# Shaping a nanobody against a PqqD family protein

The target is a PqqD family protein from a Clostridiales bacterium, and the sequence shown may be one domain of it. The binding site spans a set of largely hydrophobic strands, neighbouring loops and a short helical stretch.

Target sequence: MKIKNGFILSRVGDDMVAVATGELSGEFSNLIVLNSVGTFLWEKLSAEGGADAESLASAVLEEYEIDEKTARADISVFLDRLSAAGILEN

The binder is a 121-residue nanobody whose framework carries three variable loops, CDR1, CDR2 and CDR3.

Starting sequence: EVQLVESGGGLVQPGGSLRLSCAASGRTSGIIKVGWFRQAPGKGRELVASIPWNEDYTYYPDSVEGRFTISRDNAKRMVYLQMNSLRAEDTAVYYCAALVLLRGGRISTYWGQGTQVTVSS

Folding the sequences together gives this model.
């Protein structure tokens, strides 16, 4: 899984926002608000080669003090949100 | 909580130019992206330019690319649309829009009242 080309991260106040650029900007509201963990996941999914759910879970558990059940649940919700918005590609 | 006021519309001949301005006021710290839309009679509202507030990645649909230029002055809280090589099909009401991140993470779109652009001989 990886983020489609054409998104950039932009700071707005205390929040991070992934904002569409290029042709994806044809939808004016094409964006996602990210918290710190969401920003971390976004960066992994944007890296060359993308990421899968297991590699994301491993990365979160290494970086954050969070139990595995909560980490996997939060990752699942995040990936479902991105998939529903049409932001992910294989 | 964001107010947008457009100006600079008017009557212009084909091939002419106009510059639209949009003044943003209120709680502008949450602005994510600004843009210009237009609505011709009997048509839906169409995005014609956008730019993120803190980045320089502009967007234009094919219908106006190369003729329209969006810009902004964040210090003055101004958004501009330079329209060149105007055509009759560009006749519309032009609206400034802002996509704003509100407290609590909610996102809302704010609109100005619009300014009429008429391209006619």
């Amino acid at each position: 899984m990886k983020i489609k080309n054409g998104f950039i991260l932009s700071r707005v106040g205390d929040d991070m926002v992934a904002v569409a650029t290029g042709e994806l900007s044809g939808e004016f509201s094409n964006l996602i608000v990210l918290n710190s963990v969401g920003t971390f996941l976004w960066e992994k999914l944007s890296a060359e080669g993308g990421a899968d759910a297991e590699s994301l879970a491993s990365a979160v558990l290494e970086e954050y003090e969070i139990d595995e059940k909560t980490a996997r649940a939060d990752i699942s919700v995040f990936l479902d949100r991105l998939s529903a918005a049409g932001i992910l590609e294989n | 909580e964001v107010q947008l006021v457009e100006s600079g519309g008017g009557l212009v001949q084909p091939g002419g130019s106009l510059r639209l301005s949009c003044a943003a006021s209120g709680r502008t710290s949450g602005i994510i992206k600004v843009g210009w839309f237009r609505q011709a009679p009997g048509k839906g509202r169409e995005l014609v330019a956008s730019i993120p507030w803190n980045e320089d990645y502009t967007y234009y649909p094919d219908s106006v690319e190369g003729r329209f230029t969006i810009s902004r002055d964040n210090a003055k809280r101004m958004v501009y649309l330079q329209m060149n090589s105007l055509r009759a099909e560009d006749t519309a009401v032009y609206y400034c829009a802002a996509l704003v991140l509100l407290r609590g993470g909610r996102i809302s779109t704010y609109w100005g009242q619009g300014t009429q652009v008429t391209v006619s001989s």

Every structure and outcome here is computed, and none comes from a binding experiment. Residues are numbered sequentially along each chain, not by an antibody scheme, and mutations always belong to the binder.

At the start, binder K33, F37, L47, S50, A97 and L99 surround target F28. CDR2 reaches target I8, S10 and R11, while CDR3 covers target L31 and V33.

## CDR2 and the target strands

What do P52L in CDR2 and I107V in CDR3 do, given that P52 grazes target V19 and I107 rests on target L31 and V33?

Result: The pair is predicted to strengthen binding, and both mutations are kept. L52 lies against target I8 and V19, while V107 only skims L31 and V33. Leucine probably fills hydrophobic space better than proline, though neither mutation is tested alone.

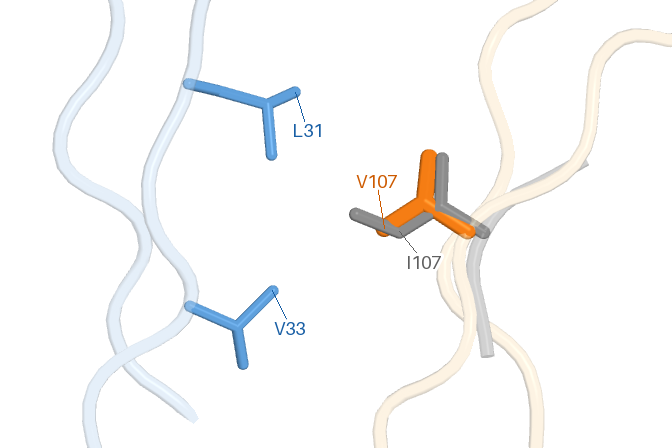
I107V beside target L31 and V33, with the old side chain gray, the new one orange and target residues blue. Dashes in these pictures mark polar contacts in a single prediction; the text counts only contacts that most of the models share.

In CDR2, N54 hydrogen-bonds to the backbone of target R11, and E55 touches target I8 and hydrogen-bonds to S10. How does a design with N54E and E55D fare?

Result: Predicted binding weakens, so both are dropped. E54 and D55 make only glancing contact, and the hydrogen bonds disappear. Aspartate keeps the charge at 55 but may be too short to reach target S10.

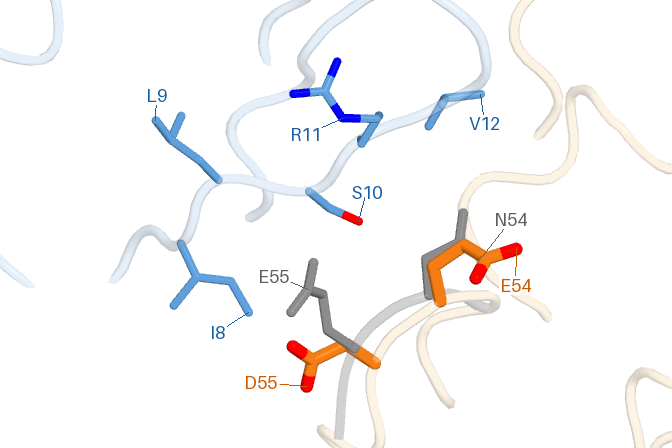
E55D and N54E along target residues I8 to V12.

What if N54W alone replaces the asparagine that bonds to the backbone of target R11?

Result: This is predicted to strengthen binding, and W54 joins the best design so far. The hydrogen bond is lost, but tryptophan settles against target V12. Covering that nonpolar side chain seems to be worth more than the polar contact.

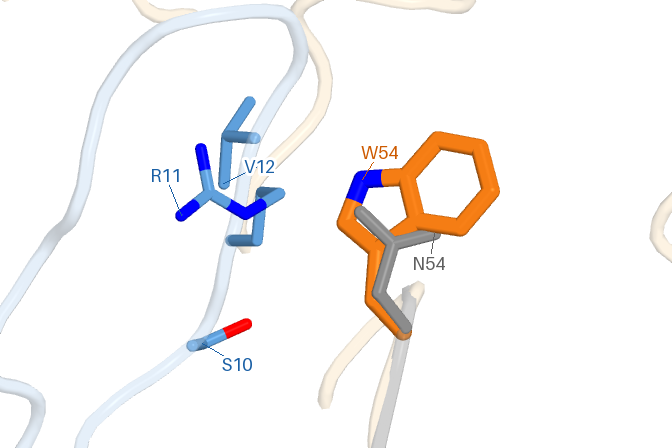
N54W near target S10, R11 and V12.

## The loops across the hydrophobic face

I32 in CDR1 meets target V12, V17 and L31, E55 meets target I8 and S10, and A97 in CDR3 meets target F28. What follows from I32L, E55L and A97H?

Result: They are predicted to weaken binding greatly and are discarded. The nanobody cannot be placed reliably on the target, so there are no contacts to interpret. Histidine might crowd target F28, and leucine's side chain cannot hydrogen-bond to S10, but the cause is unresolved.

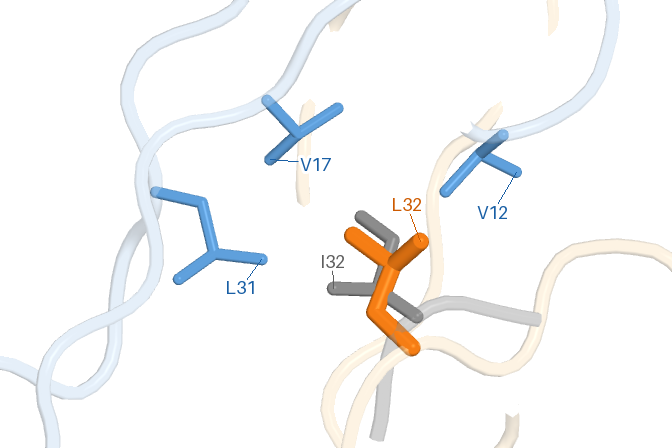
I32L with target V12, V17 and L31.

Y57 in CDR2 spans target I8 and T21. What is the effect of Y57T?

Result: The mutation is predicted to weaken binding, so tyrosine stays. Threonine still meets target T21 but loses I8, suggesting that the ring's reach matters.

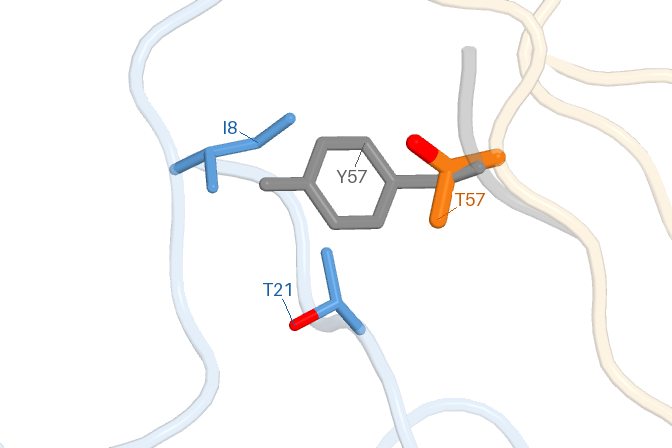
Y57T beside target I8 and T21.

L101 in CDR3 sits against target V12, D15 and V33. How does L101I compare?

Result: Predicted binding is essentially unchanged, and the best design so far retains leucine. Isoleucine touches the same residues, so this spot appears to tolerate different branching at the same size.

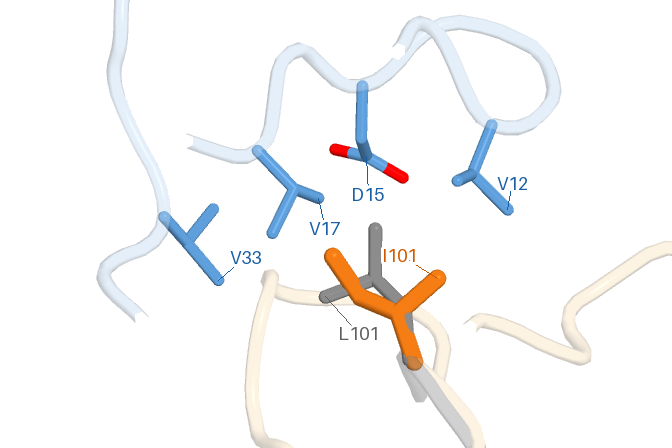
L101I among target V12, D15, V17 and V33.

What happens when L101F, facing that same patch, is paired with Y59V in CDR2, where tyrosine lies over target S25 and G26?

Result: Binding is predicted to weaken sharply, and neither is kept. V59 has no stable target contact. F101 keeps leucine's partners, but binder I32 and W54 lose target V12. The cost may come from uncovering the helix, from the ring displacing its neighbours, or both.

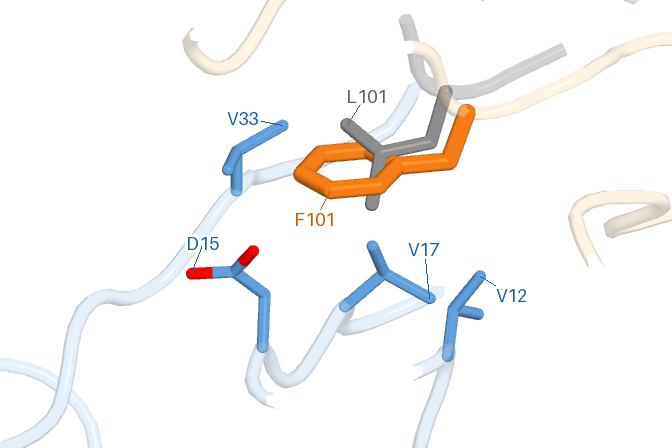
L101F among target V12, D15, V17 and V33.

I32 touches target V12, V17 and L31, W54 touches target V12, and L99 in CDR3 touches target F28 and S29. How do I32V, W54N and L99K fare together?

Result: The design is predicted to weaken binding greatly and is set aside. V32 loses target V17, N54 trades V12 for the R11 backbone bond, and K99 adds L31. Undoing the favourable tryptophan probably contributes, and the shorter valine may add to the loss.

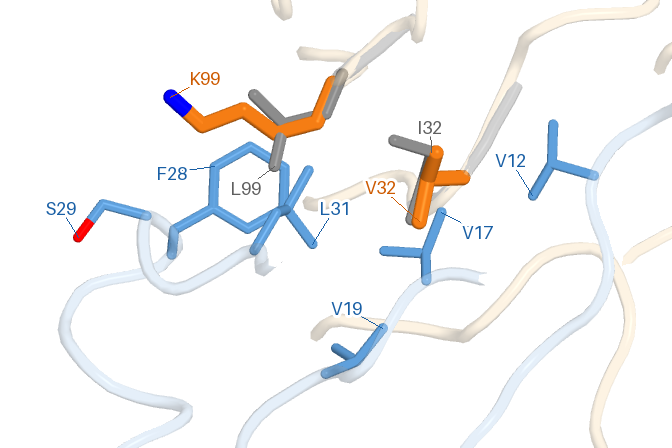
I32V and L99K with target V12, V17, F28, S29 and L31.

L52 now rests on target V19, Y57 on target I8 and T21, and L101 on target V12, D15 and V33. What comes of L52I, Y57F and L101I?

Result: Predicted binding weakens greatly, so none is adopted. These positions keep their partners and I52 adds target I8, but binder E55 loses its hold on target S10. Since L101I alone is neutral, the CDR2 mutations are the likelier cause, despite their similar chemistry to the residues they replace.

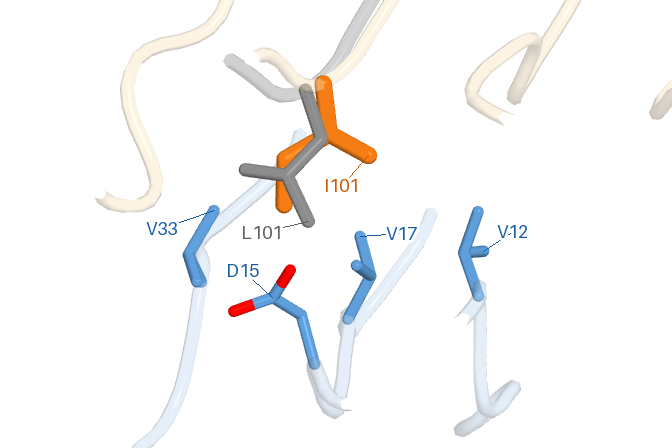
L101I facing target V12, D15, V17 and V33.

## CDR3 and the target strand around V33

L99 contacts target F28 and S29, L101 contacts target V12, D15 and V33, and G105 just brushes target V33. What do L99K, L101I and G105M do?

Result: Together they are predicted to strengthen binding, and all three are carried forward. K99 keeps leucine's partners, adds target L31 and hydrogen-bonds to S29. I101 holds the same patch, while M105 extends over target V33, L34 and N35. The long side chains at 99 and 105 plausibly supply the gain, but their shares cannot be separated.

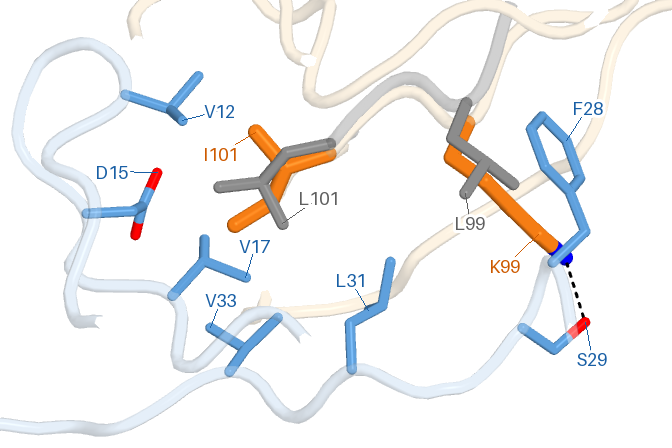
L101I and L99K with target V12, D15, F28, S29, L31 and V33.

## Strand contacts of CDR2 and CDR3

E55 lies against target I8 and S10 and hydrogen-bonds to the serine. What does E55P do?

Result: It is predicted to weaken binding greatly, and glutamate stays. Proline touches both residues without the hydrogen bond. Binder W54 gains a bond from its backbone to target S10 but leaves V12. The rigid proline may reshape the loop at the expense of more useful contacts.

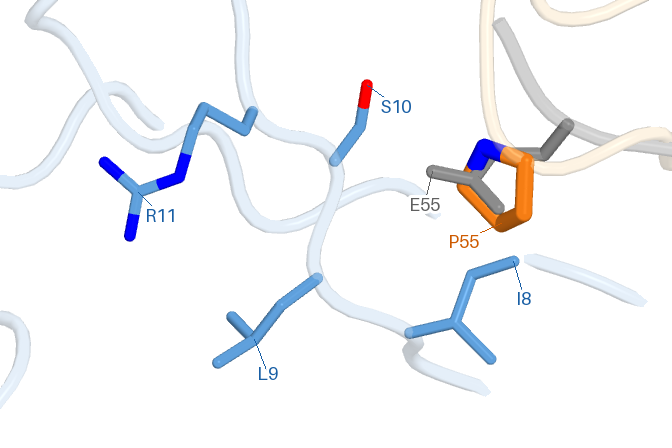
E55P along target I8, L9, S10 and R11.

With L52 on target V19 and M105 across target V33, L34 and N35, how do L52G and M105I fare?

Result: A large weakening of binding is predicted, and both are rejected. G52 makes no lasting target contact, and I105 reaches only V33. Each covers less of the target, so either could account for the loss.

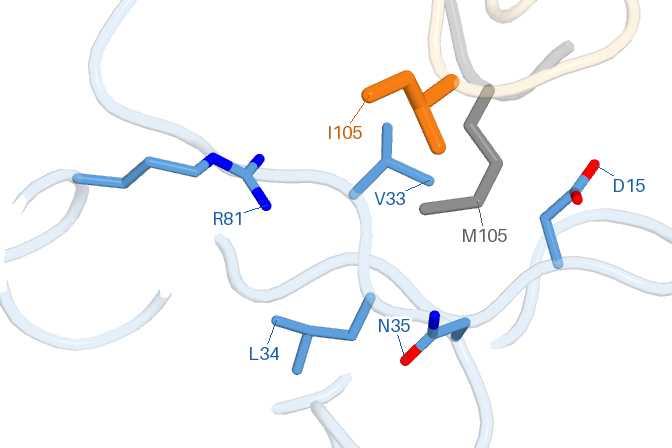
M105I near target V33, L34 and N35.

I101 meets target V12, D15 and V33. What is the effect of I101Y?

Result: Tyrosine is predicted to weaken binding sharply, so isoleucine remains. Y101 keeps those partners and adds a hydrogen bond to target D15, yet binder W54 loses target V12 and binder E55 loses target S10. As with phenylalanine, a ring here may push CDR2 out of position.

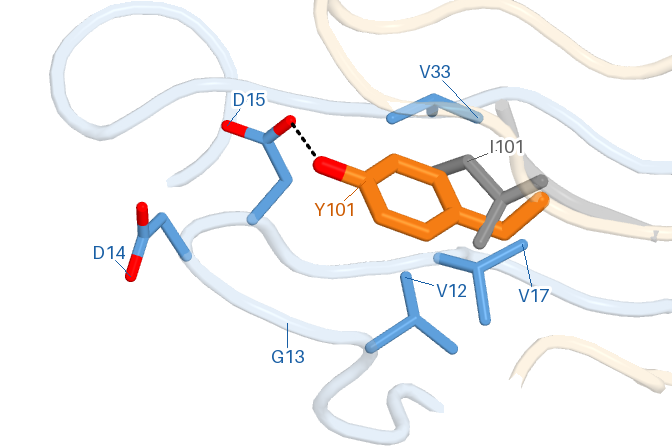
I101Y among target V12, D15, V17 and V33.

## The pocket for target F28 and the adjoining strands

G35 in CDR1 makes only faint contact with target F28. What follows from G35P?

Result: Predicted binding weakens greatly, and glycine is retained. Proline presses on target F28, but binder S50 loses that residue, and binder K33 moves its hydrogen bond from the backbone of F28 to that of target S25. Proline's bulk or backbone constraint probably distorts the pocket.

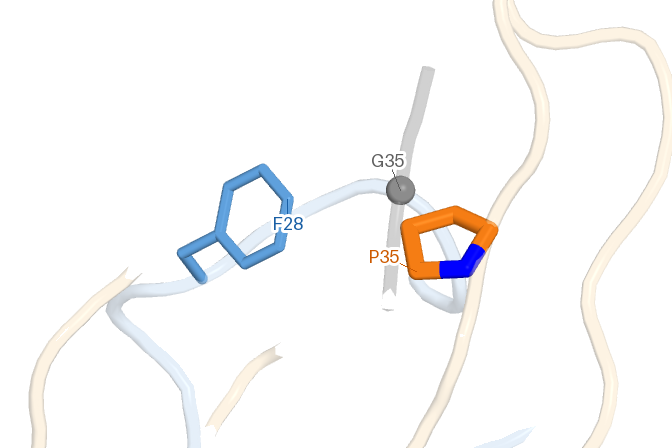
G35P next to target F28.

K33 in CDR1 lies along target F28 and bonds to its backbone, A97 also touches F28, and W54 covers target V12. What do K33H, W54N and A97I do?

Result: They are predicted to weaken binding greatly and are not kept. H33 and I97 still touch target F28, but the bond to its backbone is gone, as is the bond from binder K99 to target S29. N54 returns to the target R11 backbone. A disturbed pocket may compound the loss of tryptophan.

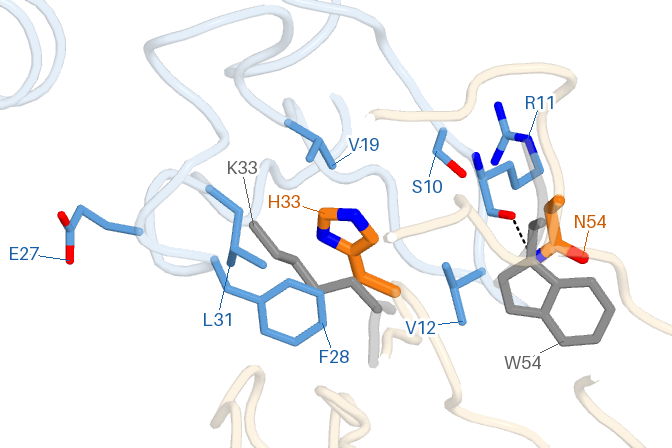
K33H and W54N with target R11, V12, E27 and F28.

E55 touches target I8 and bonds to S10, while I101 touches target V12, D15 and V33. How does a design with E55I and I101V compare?

Result: Binding is predicted to weaken greatly, leaving the best design so far as it is. Both positions keep their neighbours, but the bond to target S10 disappears and binder L47 loses target G26. The missing bond fits the other losses involving position 55, although the smaller valine may also matter.

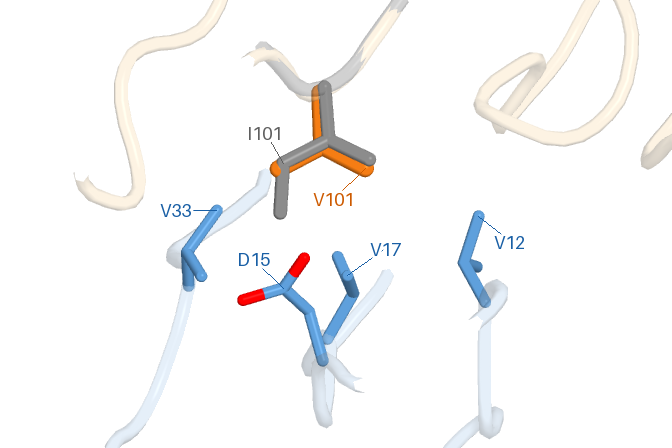
I101V among target V12, D15, V17 and V33.

## The whole interface

The best design overall carries P52L, N54W, L99K, L101I, G105M and I107V. Together these are predicted to strengthen binding greatly over the start, with a confidently modelled interface.

Final sequence: EVQLVESGGGLVQPGGSLRLSCAASGRTSGIIKVGWFRQAPGKGRELVASILWWEDYTYYPDSVEGRFTISRDNAKRMVYLQMNSLRAEDTAVYYCAAKVILRGMRVSTYWGQGTQVTVSS

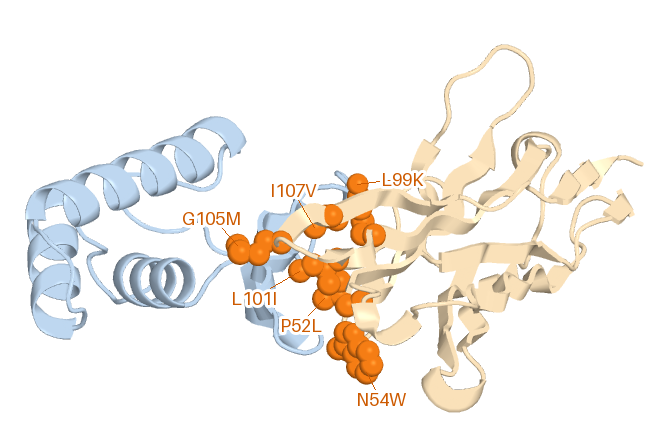
The final complex, with the target pale blue, the binder pale orange and side chains that differ from the start as orange spheres.

Along the target's strands, the predictions favor nonpolar side chains of suitable size. The clearest cases are tryptophan at binder position 54 against target V12, tyrosine at 57 across target I8 and T21, and leucine or isoleucine at 101. Leucine at 52 on target V19 and methionine at 105 over target V33 to N35 are also favored, though they, like valine at 107, are supported only in combination.

The favored polar contacts run from binder E55 to target S10, binder K33 to the target F28 backbone, and binder K99 to target S29. Target F28 appears best housed by small G35 and A97, alongside binder F37 and S50.

The predictions argue against aromatic rings at 101, proline at 35 or 55, and a short side chain at 57. Designs that shorten 52 or 59, or replace E55 in other ways, also fare poorly, though each carries additional mutations. A new contact appears to help only when it is worth more than the contacts it displaces.